The target was mesenchymal stem cell protein DSCD75.

Target sequence: MNLWFRLLHLLLCSLFRPKLEAPFGVSRLQYRVLPNDLDSNLHMTNGRYWNIFDLGRLDLILRMGLGKVALREKWAPIVGAGTIQFRRELKPFQRFTLETRLVGWVGTRGIMEQRVLIGPEQKTATRALLITGIYDRRARQFVGMPQMMESIGVVAPPSPALSAAAEALLAADLALKQDHD

Starting binder sequence: PSLEEMRRDFREIRRLAKENLDELRNHPSDDFTDEQQMQVAMVVSPIIMVADVMIEKLTKLLQ

Predicted structure:
């Protein structure tokens, strides 16, 4: 229920919010922990974090001007793998900022960082790194950074150097694919 | 952008969203898991709702 309202609010607001610079603009969404985000121990469930993260990546796509392109070209955002680190608990009704940014890419795989920030010092409560891609359903292939940026009138820059954490995530993802069993 | 341009844009967004949703229902992609297809449908459906609301409001303002 509350994810639906957060989704509707995001869609309505994205039409009137300032555009984000592609590809490195940062999405910042303000939310409050609601009762249906919590399990019986008053902890936000792992699955709920991933649902909230989806909203931040959608905000980036919409505000970078990729929303209409994705509808027209039948592009779909895909999460291939990710890691999440829990550092601080969220209290019931606590306000938090969901921060989302693209930190680099390899081929058609984008590396996204998402952070849940709390309190006046904006301390990190949760941090995630994700391997993502944009899949073209008509062409049946992933969209590369040059094609994606060209669709919104931007020349794709080279990828920033990947962090040790991002390299480790890519290595783990590769190892899982090679371990067929 | 003018009110007429905004309404035209929302009508185009609605048209594209409806086409997207119809395609998912009638021709599920073999490349997608069922969950991935559901996730797309769950985002596209409320886009149609928002576009409908905006088109209605813009039409009243243009009268």
């Amino acid at each position: 229920m509350n994810l639906w309202f957060r989704l509707l609010h995001l869609l309505l607001c994205s039409l009137f919010r300032p555009k984000l610079e592609a590809p490195f603009g940062v999405s910042r969404l303000q939310y409050r922990v609601l009762p249906n985000d919590l399990d019986s121990n008053l902890h936000m469930t792992n699955g709920r974090y991933w649902n909230i993260f989806d909203l931040g990546r959608l905000d980036l796509i919409l505000r970078m001007g990729l929303g209409k392109v994705a509808l027209r070209e039948k592009w779909a955002p895909i999460v291939g793998a990710g890691t999440i680190q829990f550092r601080r608990e969220l209290k019931p009704f606590q306000r938090f900022t969901l921060e989302t940014r693209l930190v680099g890419w390899v081929g058609t795989r984008g590396i996204m960082e998402q952070r849940v920030l709390i309190g006046p010092e904006q301390k990190t409560a949760t941090r995630a790194l994700l391997i993502t891609g944009i899949y073209d359903r008509r062409a049946r292939q992933f969209v590369g950074m040059p094609q994606m940026m060209e669709s919104i009138g931007v020349v794709a820059p080279p990828s920033p150097a990947l962090s040790a954490a991002a390299e480790a995530l890519l290595a783990a993802d590769l190892a899982l694919k090679q371990d067929h069993d | 952008p003018s009110l007429e341009e905004m309404r035209r844009d929302f009508r185009e967004i609605r048209r594209l969203a409806k086409e997207n949703l119809d395609e998912l229902r009638n021709h599920p992609s073999d490349d997608f898991t069922d969950e991935q297809q559901m996730q797309v449908a769950m985002v596209v459906s409320p886009i149609i709702m928002v576009a409908d609301v905006m088109i209605e409001k813009l039409t009243k303002l243009l009268q």

All structures and binding effects described here were predicted by computer, not measured in a laboratory.

The first binder mutant was p.Ile13Leu + p.Leu16Ser, both in helix 1. Ile13 had grazed target Leu71, and Leu16 had rested against target Lys68 and Arg72. Predicted binding was essentially unchanged, so the starting design remained the current lead. Leu13 stayed peripheral, while Ser16 and binder Ala17 and Asn20 packed against target Leu71. These contacts may have offset the loss of others, including salt bridges to target Lys68 and Arg140.

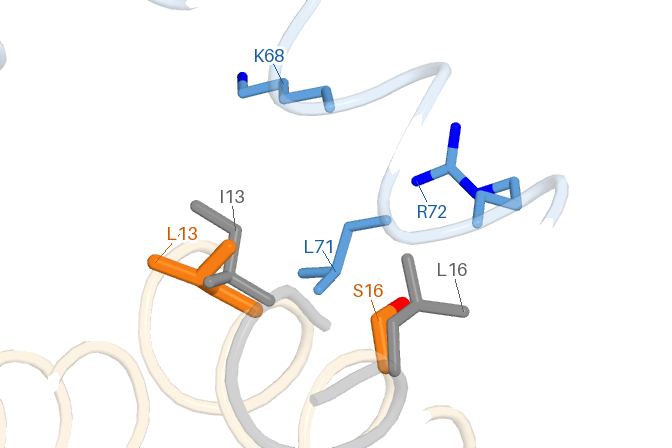
The p.Ile13Leu + p.Leu16Ser swaps, with old side chains in gray, new ones in orange, and target Lys68, Leu71 and Arg72 in blue. Only one of the repeated predictions is pictured each time, with dashes for its possible hydrogen bonds; only those that persist from model to model count as bonds in the text.

The swap p.Asn20Glu replaced a helix 1 amide that had hydrogen-bonded to target Arg137 and the backbone of target Leu71, and touched target Lys74. The predicted loss was large. The mutant could not be placed reliably on the target, leaving its contacts unknown. Glutamate is longer and cannot donate a side-chain hydrogen bond, so it probably could not keep the backbone link.

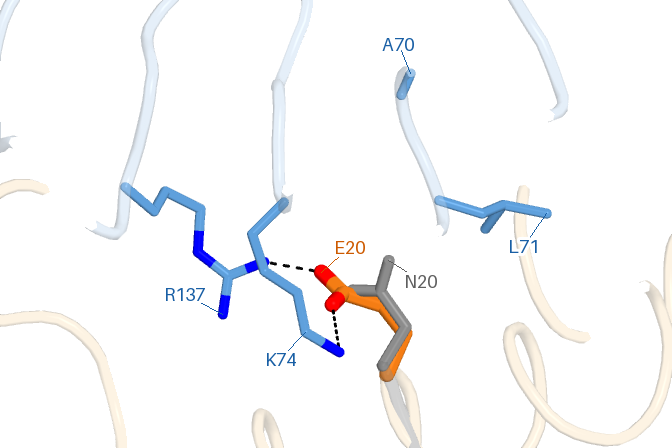
The p.Asn20Glu swap beside target Ala70, Leu71, Lys74 and Arg137.

In the binder's loop, p.Asp31Glu lengthened an acid that had packed against and hydrogen-bonded to target Tyr135 and formed a salt bridge with target Arg140. This mutant came out ahead in the prediction and became the current lead. Glu31 kept only the packing on Tyr135, while binder Ala17 gained contact with target Leu71. With both polar links gone, the contacts did not readily explain the gain.

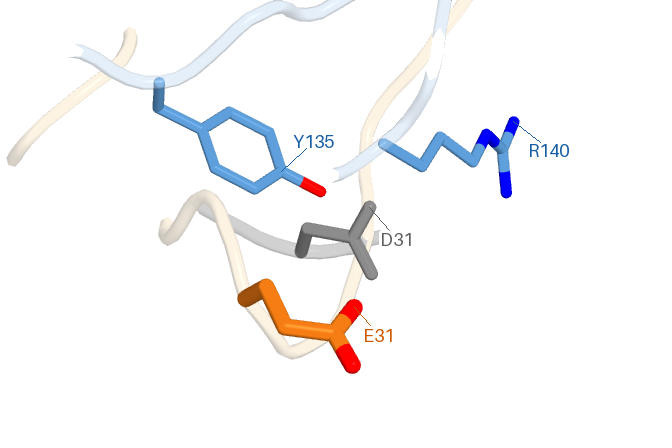
The p.Asp31Glu swap with target Tyr135 and Arg140.

Next, p.Phe10Asp + p.Leu16Pro altered helix 1, where Phe10 had lain against target Leu15, and Leu16 against target Lys68 and Arg72. The modelled interaction became much weaker, and no dependable bound arrangement emerged. Proline may have disrupted the helix, and aspartate is a poor partner for leucine, but the effects were not separated.

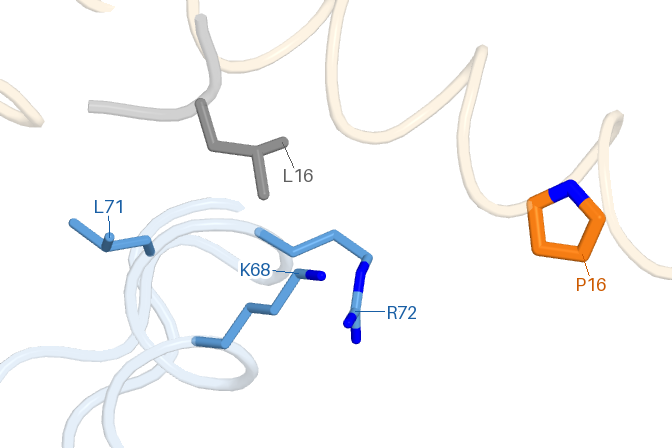
The p.Leu16Pro swap, overlaid on the earlier design's pose, with target Lys68, Leu71 and Arg72.

The mutant p.Leu16His + p.Val43Leu changed both helices. Leu16 had contacted target Lys68 and Arg72, and Val43, in helix 2, had met target Leu58. The pair was predicted to bind far more weakly. His16 lay against target Leu71 and Arg72, Leu43 still reached Leu58, and binder Ala17 lost its contact with Leu71. Either the polar ring or the extra bulk in helix 2 could have disturbed the fit.

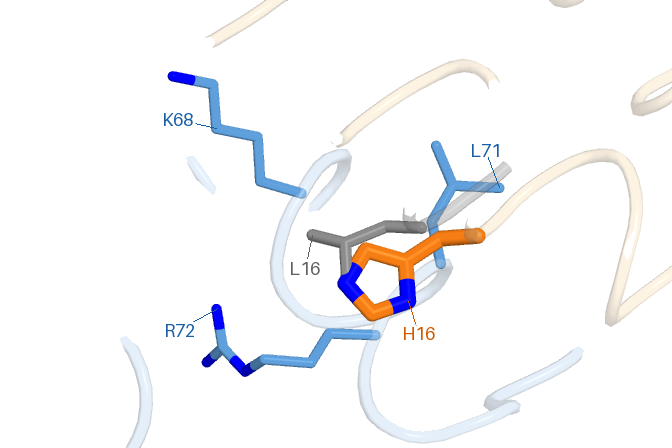
The p.Leu16His swap among target Lys68, Leu71 and Arg72.

In p.Glu31Asp + p.Val40Leu, the loop glutamate that had touched target Tyr135 reverted, and a helix 2 valine that had only brushed target Ala76 and Arg137 grew larger. A predicted gain made this the current lead. Asp31 recovered its links to target Tyr135 and Arg140, Leu40 packed against Arg137, and binder Glu23 formed a salt bridge with that arginine. Because this design differed from the start only at position 40, its advantage over the start belonged to leucine, probably through its longer reach.

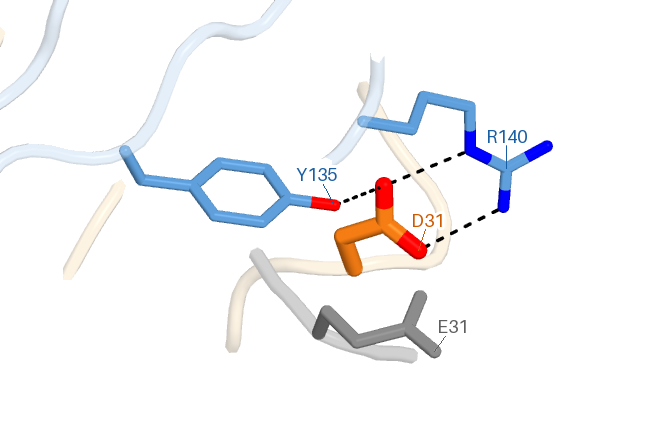
The p.Glu31Asp swap with target Tyr135 and Arg140.

The swap p.Ala17Met enlarged a small helix 1 residue that had sat against target Leu71. It came out far behind in the prediction. No trustworthy pose was obtained, but methionine plausibly needed more room than this close approach allowed.

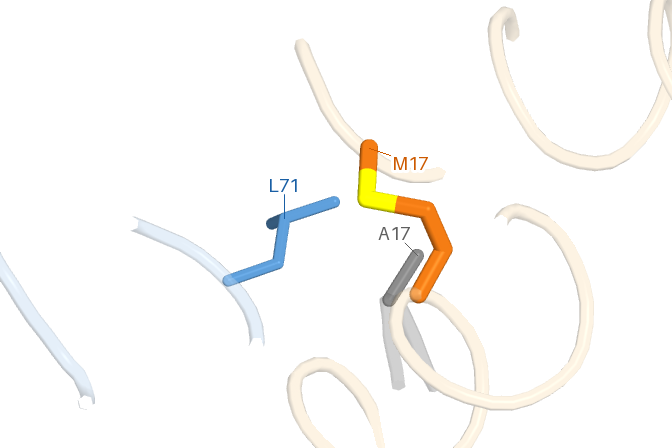
The p.Ala17Met swap next to target Leu71.

In helix 2, p.Ile47Glu replaced an isoleucine that had packed against target Leu11. The swap was expected to hurt binding severely. Glu47 still touched Leu11, while binder Leu16 lost contact with target Lys68. The likely cost was stripping water from a charged group on a hydrophobic surface.

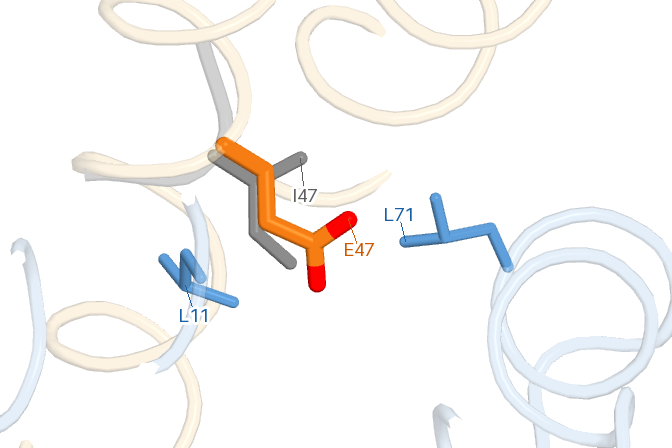
The p.Ile47Glu swap with target Leu11 and Leu71.

The mutant p.Asn20Gln added a methylene to the amide that had linked the target's Leu71 backbone and Arg137 while touching its Leu71 and Lys74. The modelled interaction weakened sharply. Gln20 retained only the hydrogen bond to Arg137, and binder Leu16 lost target Lys68. Since the amide was preserved, side-chain length appeared to matter here.

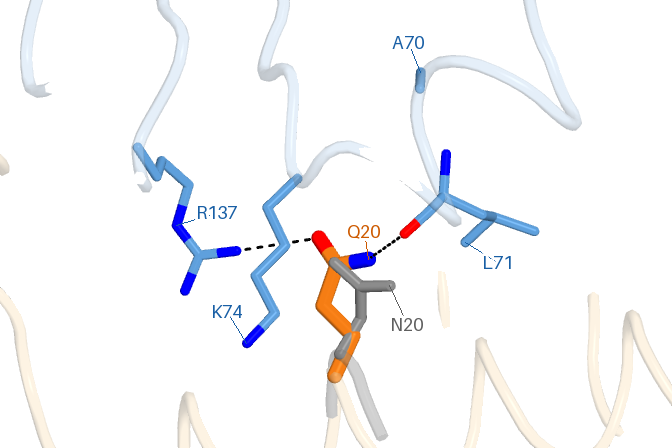
The p.Asn20Gln swap beside target Ala70, Leu71, Lys74 and Arg137.

The swap p.Pro46Ala removed a helix 2 proline that, in the current lead, had rested on target Leu7. The mutant was predicted to bind more tightly and was carried forward. Ala46 contacted target Trp4 as well as Leu7, binder Met42 also reached Trp4, and binder Ile47 regained target Leu71. Alanine restores a backbone hydrogen-bond donor, so a more regular helix may have fitted this hydrophobic surface better.

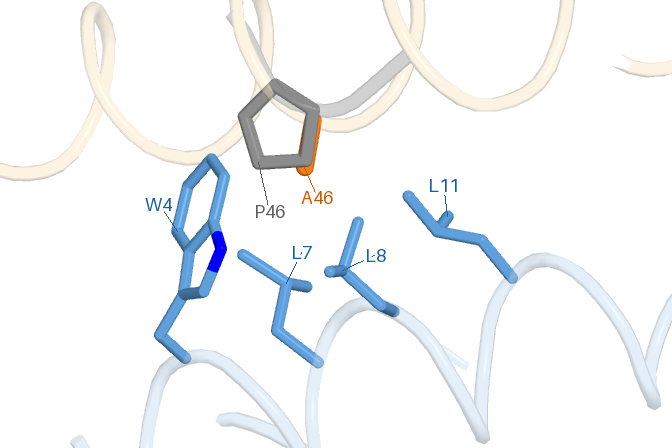
The p.Pro46Ala swap with target Trp4, Leu7, Leu8 and Leu11.

In p.Leu16Phe + p.Asn20His, rings replaced the leucine lying on target Lys68, Leu71 and Arg72 and the asparagine bonded to target Leu71 and Arg137. A large predicted loss followed. Phe16 kept leucine's partners, but His20 only touched target Lys74, and binder Glu23 lost its salt bridges to target Lys74 and Arg137. The missing hydrogen bonds at position 20 were a plausible cause, though phenylalanine may have contributed.

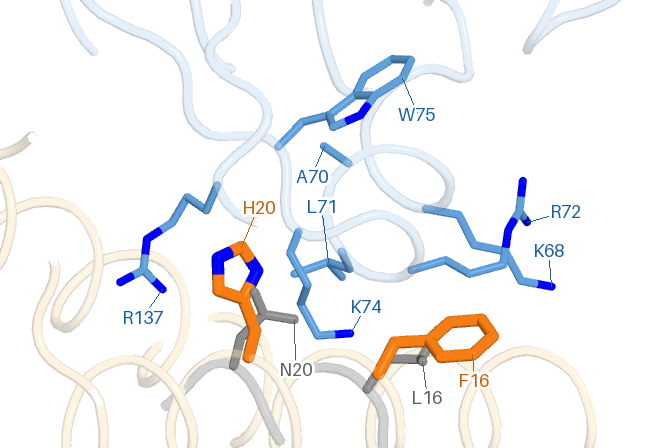
The p.Leu16Phe + p.Asn20His swaps amid target residues including Lys68, Leu71, Arg72, Lys74 and Arg137.

The mutant p.Leu16Ala + p.Asp31Glu shortened that same leucine and lengthened the loop acid linked to target Tyr135 and Arg140. It fell far behind in the prediction. Ala16 only skimmed target Leu71, and Glu31 kept just the packing on Tyr135. Because p.Asp31Glu alone had been favorable in an earlier background, alanine was the likelier cause. Serine had been tolerated at position 16 alongside Leu13, however, so small size was not a complete explanation.

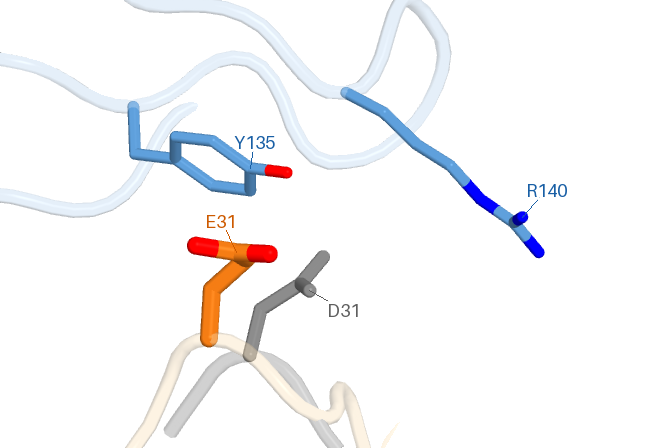
The p.Asp31Glu swap near target Tyr135 and Arg140.

The pair p.Glu12Asp + p.Gln36Phe changed two marginal contacts: Glu12 in helix 1 had grazed target Lys68, and Gln36 in helix 2 had grazed target Ile78 and Val79. The prediction was about level, and neither swap was kept. Asp12 formed a salt bridge with Lys68, and Phe36 lay against target Ala76 and Ile78. Lost packing elsewhere, including binder Val43 on target Leu58, may have cancelled any benefit.

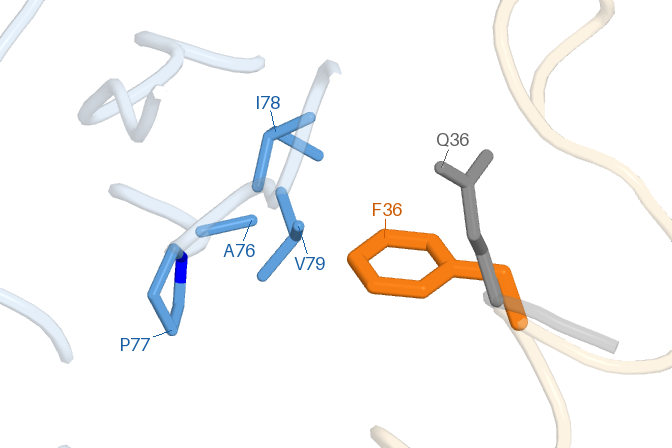
The p.Gln36Phe swap with target Ala76, Pro77, Ile78 and Val79.

With p.Phe10Lys + p.Asn20Asp, charges replaced the ring on target Leu15 and the amide bonded to target Leu71 and Arg137. The mutant was predicted to bind more weakly. Lys10 scarcely reached Leu15, and Asp20 touched target Lys74 and formed a salt bridge with Arg137 but lacked the backbone hydrogen bond. The new charge pair apparently did not cover the losses, which could not be assigned to either swap alone.

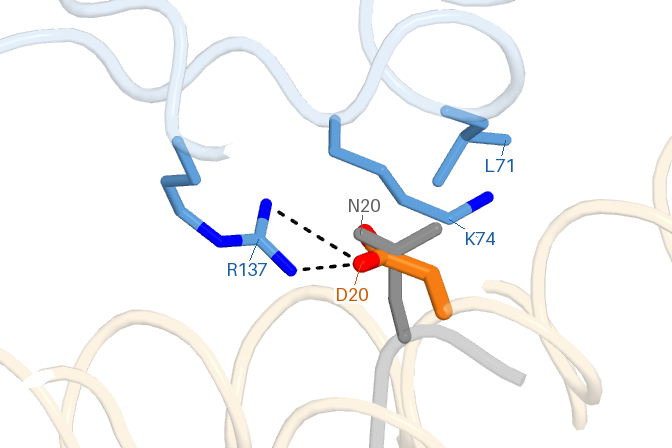
The p.Asn20Asp swap beside target Leu71, Lys74 and Arg137.

The mutant p.Leu24Ile + p.Phe32Leu altered a helix 1 leucine that had lightly touched target Arg137 and a loop ring that had packed against target Ile78, Tyr135 and Arg137. The modelled interaction grew stronger, making this the current lead. Both new residues kept their predecessors' contacts. In binder helix 2, Gln36 gained target Ile78, Leu40 regained target Arg137, and Gln39 hydrogen-bonded to target Asp54. A smaller loop residue may have let that helix settle closer, although neither swap was tested alone.

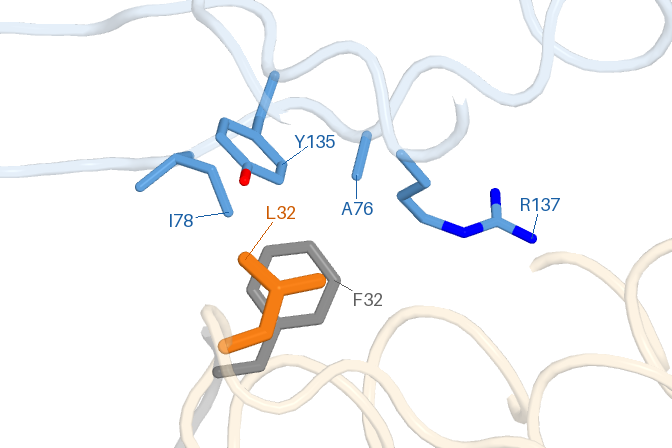
The p.Phe32Leu swap with target Ala76, Ile78, Tyr135 and Arg137.

The swap p.Glu19Asp shortened a helix 1 acid that had both packed against and formed a salt bridge with target Lys74. Predicted binding hardly changed, and the current lead stood. Asp19 kept the salt bridge while binder Asn20 took up packing against Lys74, suggesting that either acid length sufficed.

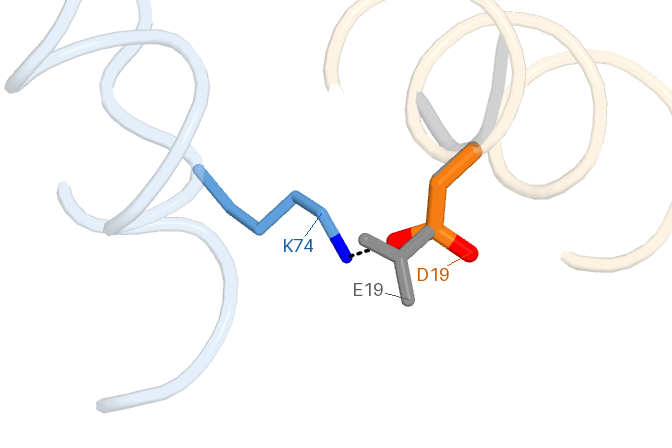
The p.Glu19Asp swap next to target Lys74.

The best design overall carried p.Leu24Ile + p.Phe32Leu + p.Val40Leu + p.Pro46Ala. It came out far ahead of the start in the prediction, with a confidently modelled interface.

Final binder sequence: PSLEEMRRDFREIRRLAKENLDEIRNHPSDDLTDEQQMQLAMVVSAIIMVADVMIEKLTKLLQ

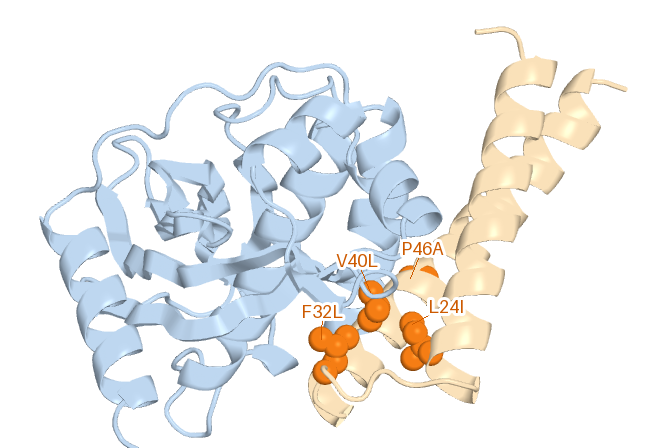
The whole final complex, with the target in pale blue, the binder in pale orange and side chains that differ from the start as orange spheres.

Overall, the predictions favored a hydrophobic face on binder helix 2, with Met42, Ala46, Ile47, Met49 and Val50 covering the target helix from Trp4 to Leu12, and Leu40 reaching target Ala76 and Arg137. In binder helix 1 they favored a small residue at position 17 against target Leu71 and, especially, asparagine at 20, bonded to the target's Leu71 backbone and Arg137. Binder Phe10 and Leu16 appeared worth keeping, although they were changed only in pairs. The binder loop was suited by a hydrophobic residue at 32 and an acid at 31 beside target Tyr135, while either acid at binder position 19 paired with target Lys74. The predictions argued against proline in the binder's contacting helices, bulk at 17, a negative charge at 47 and longer side chains at 20.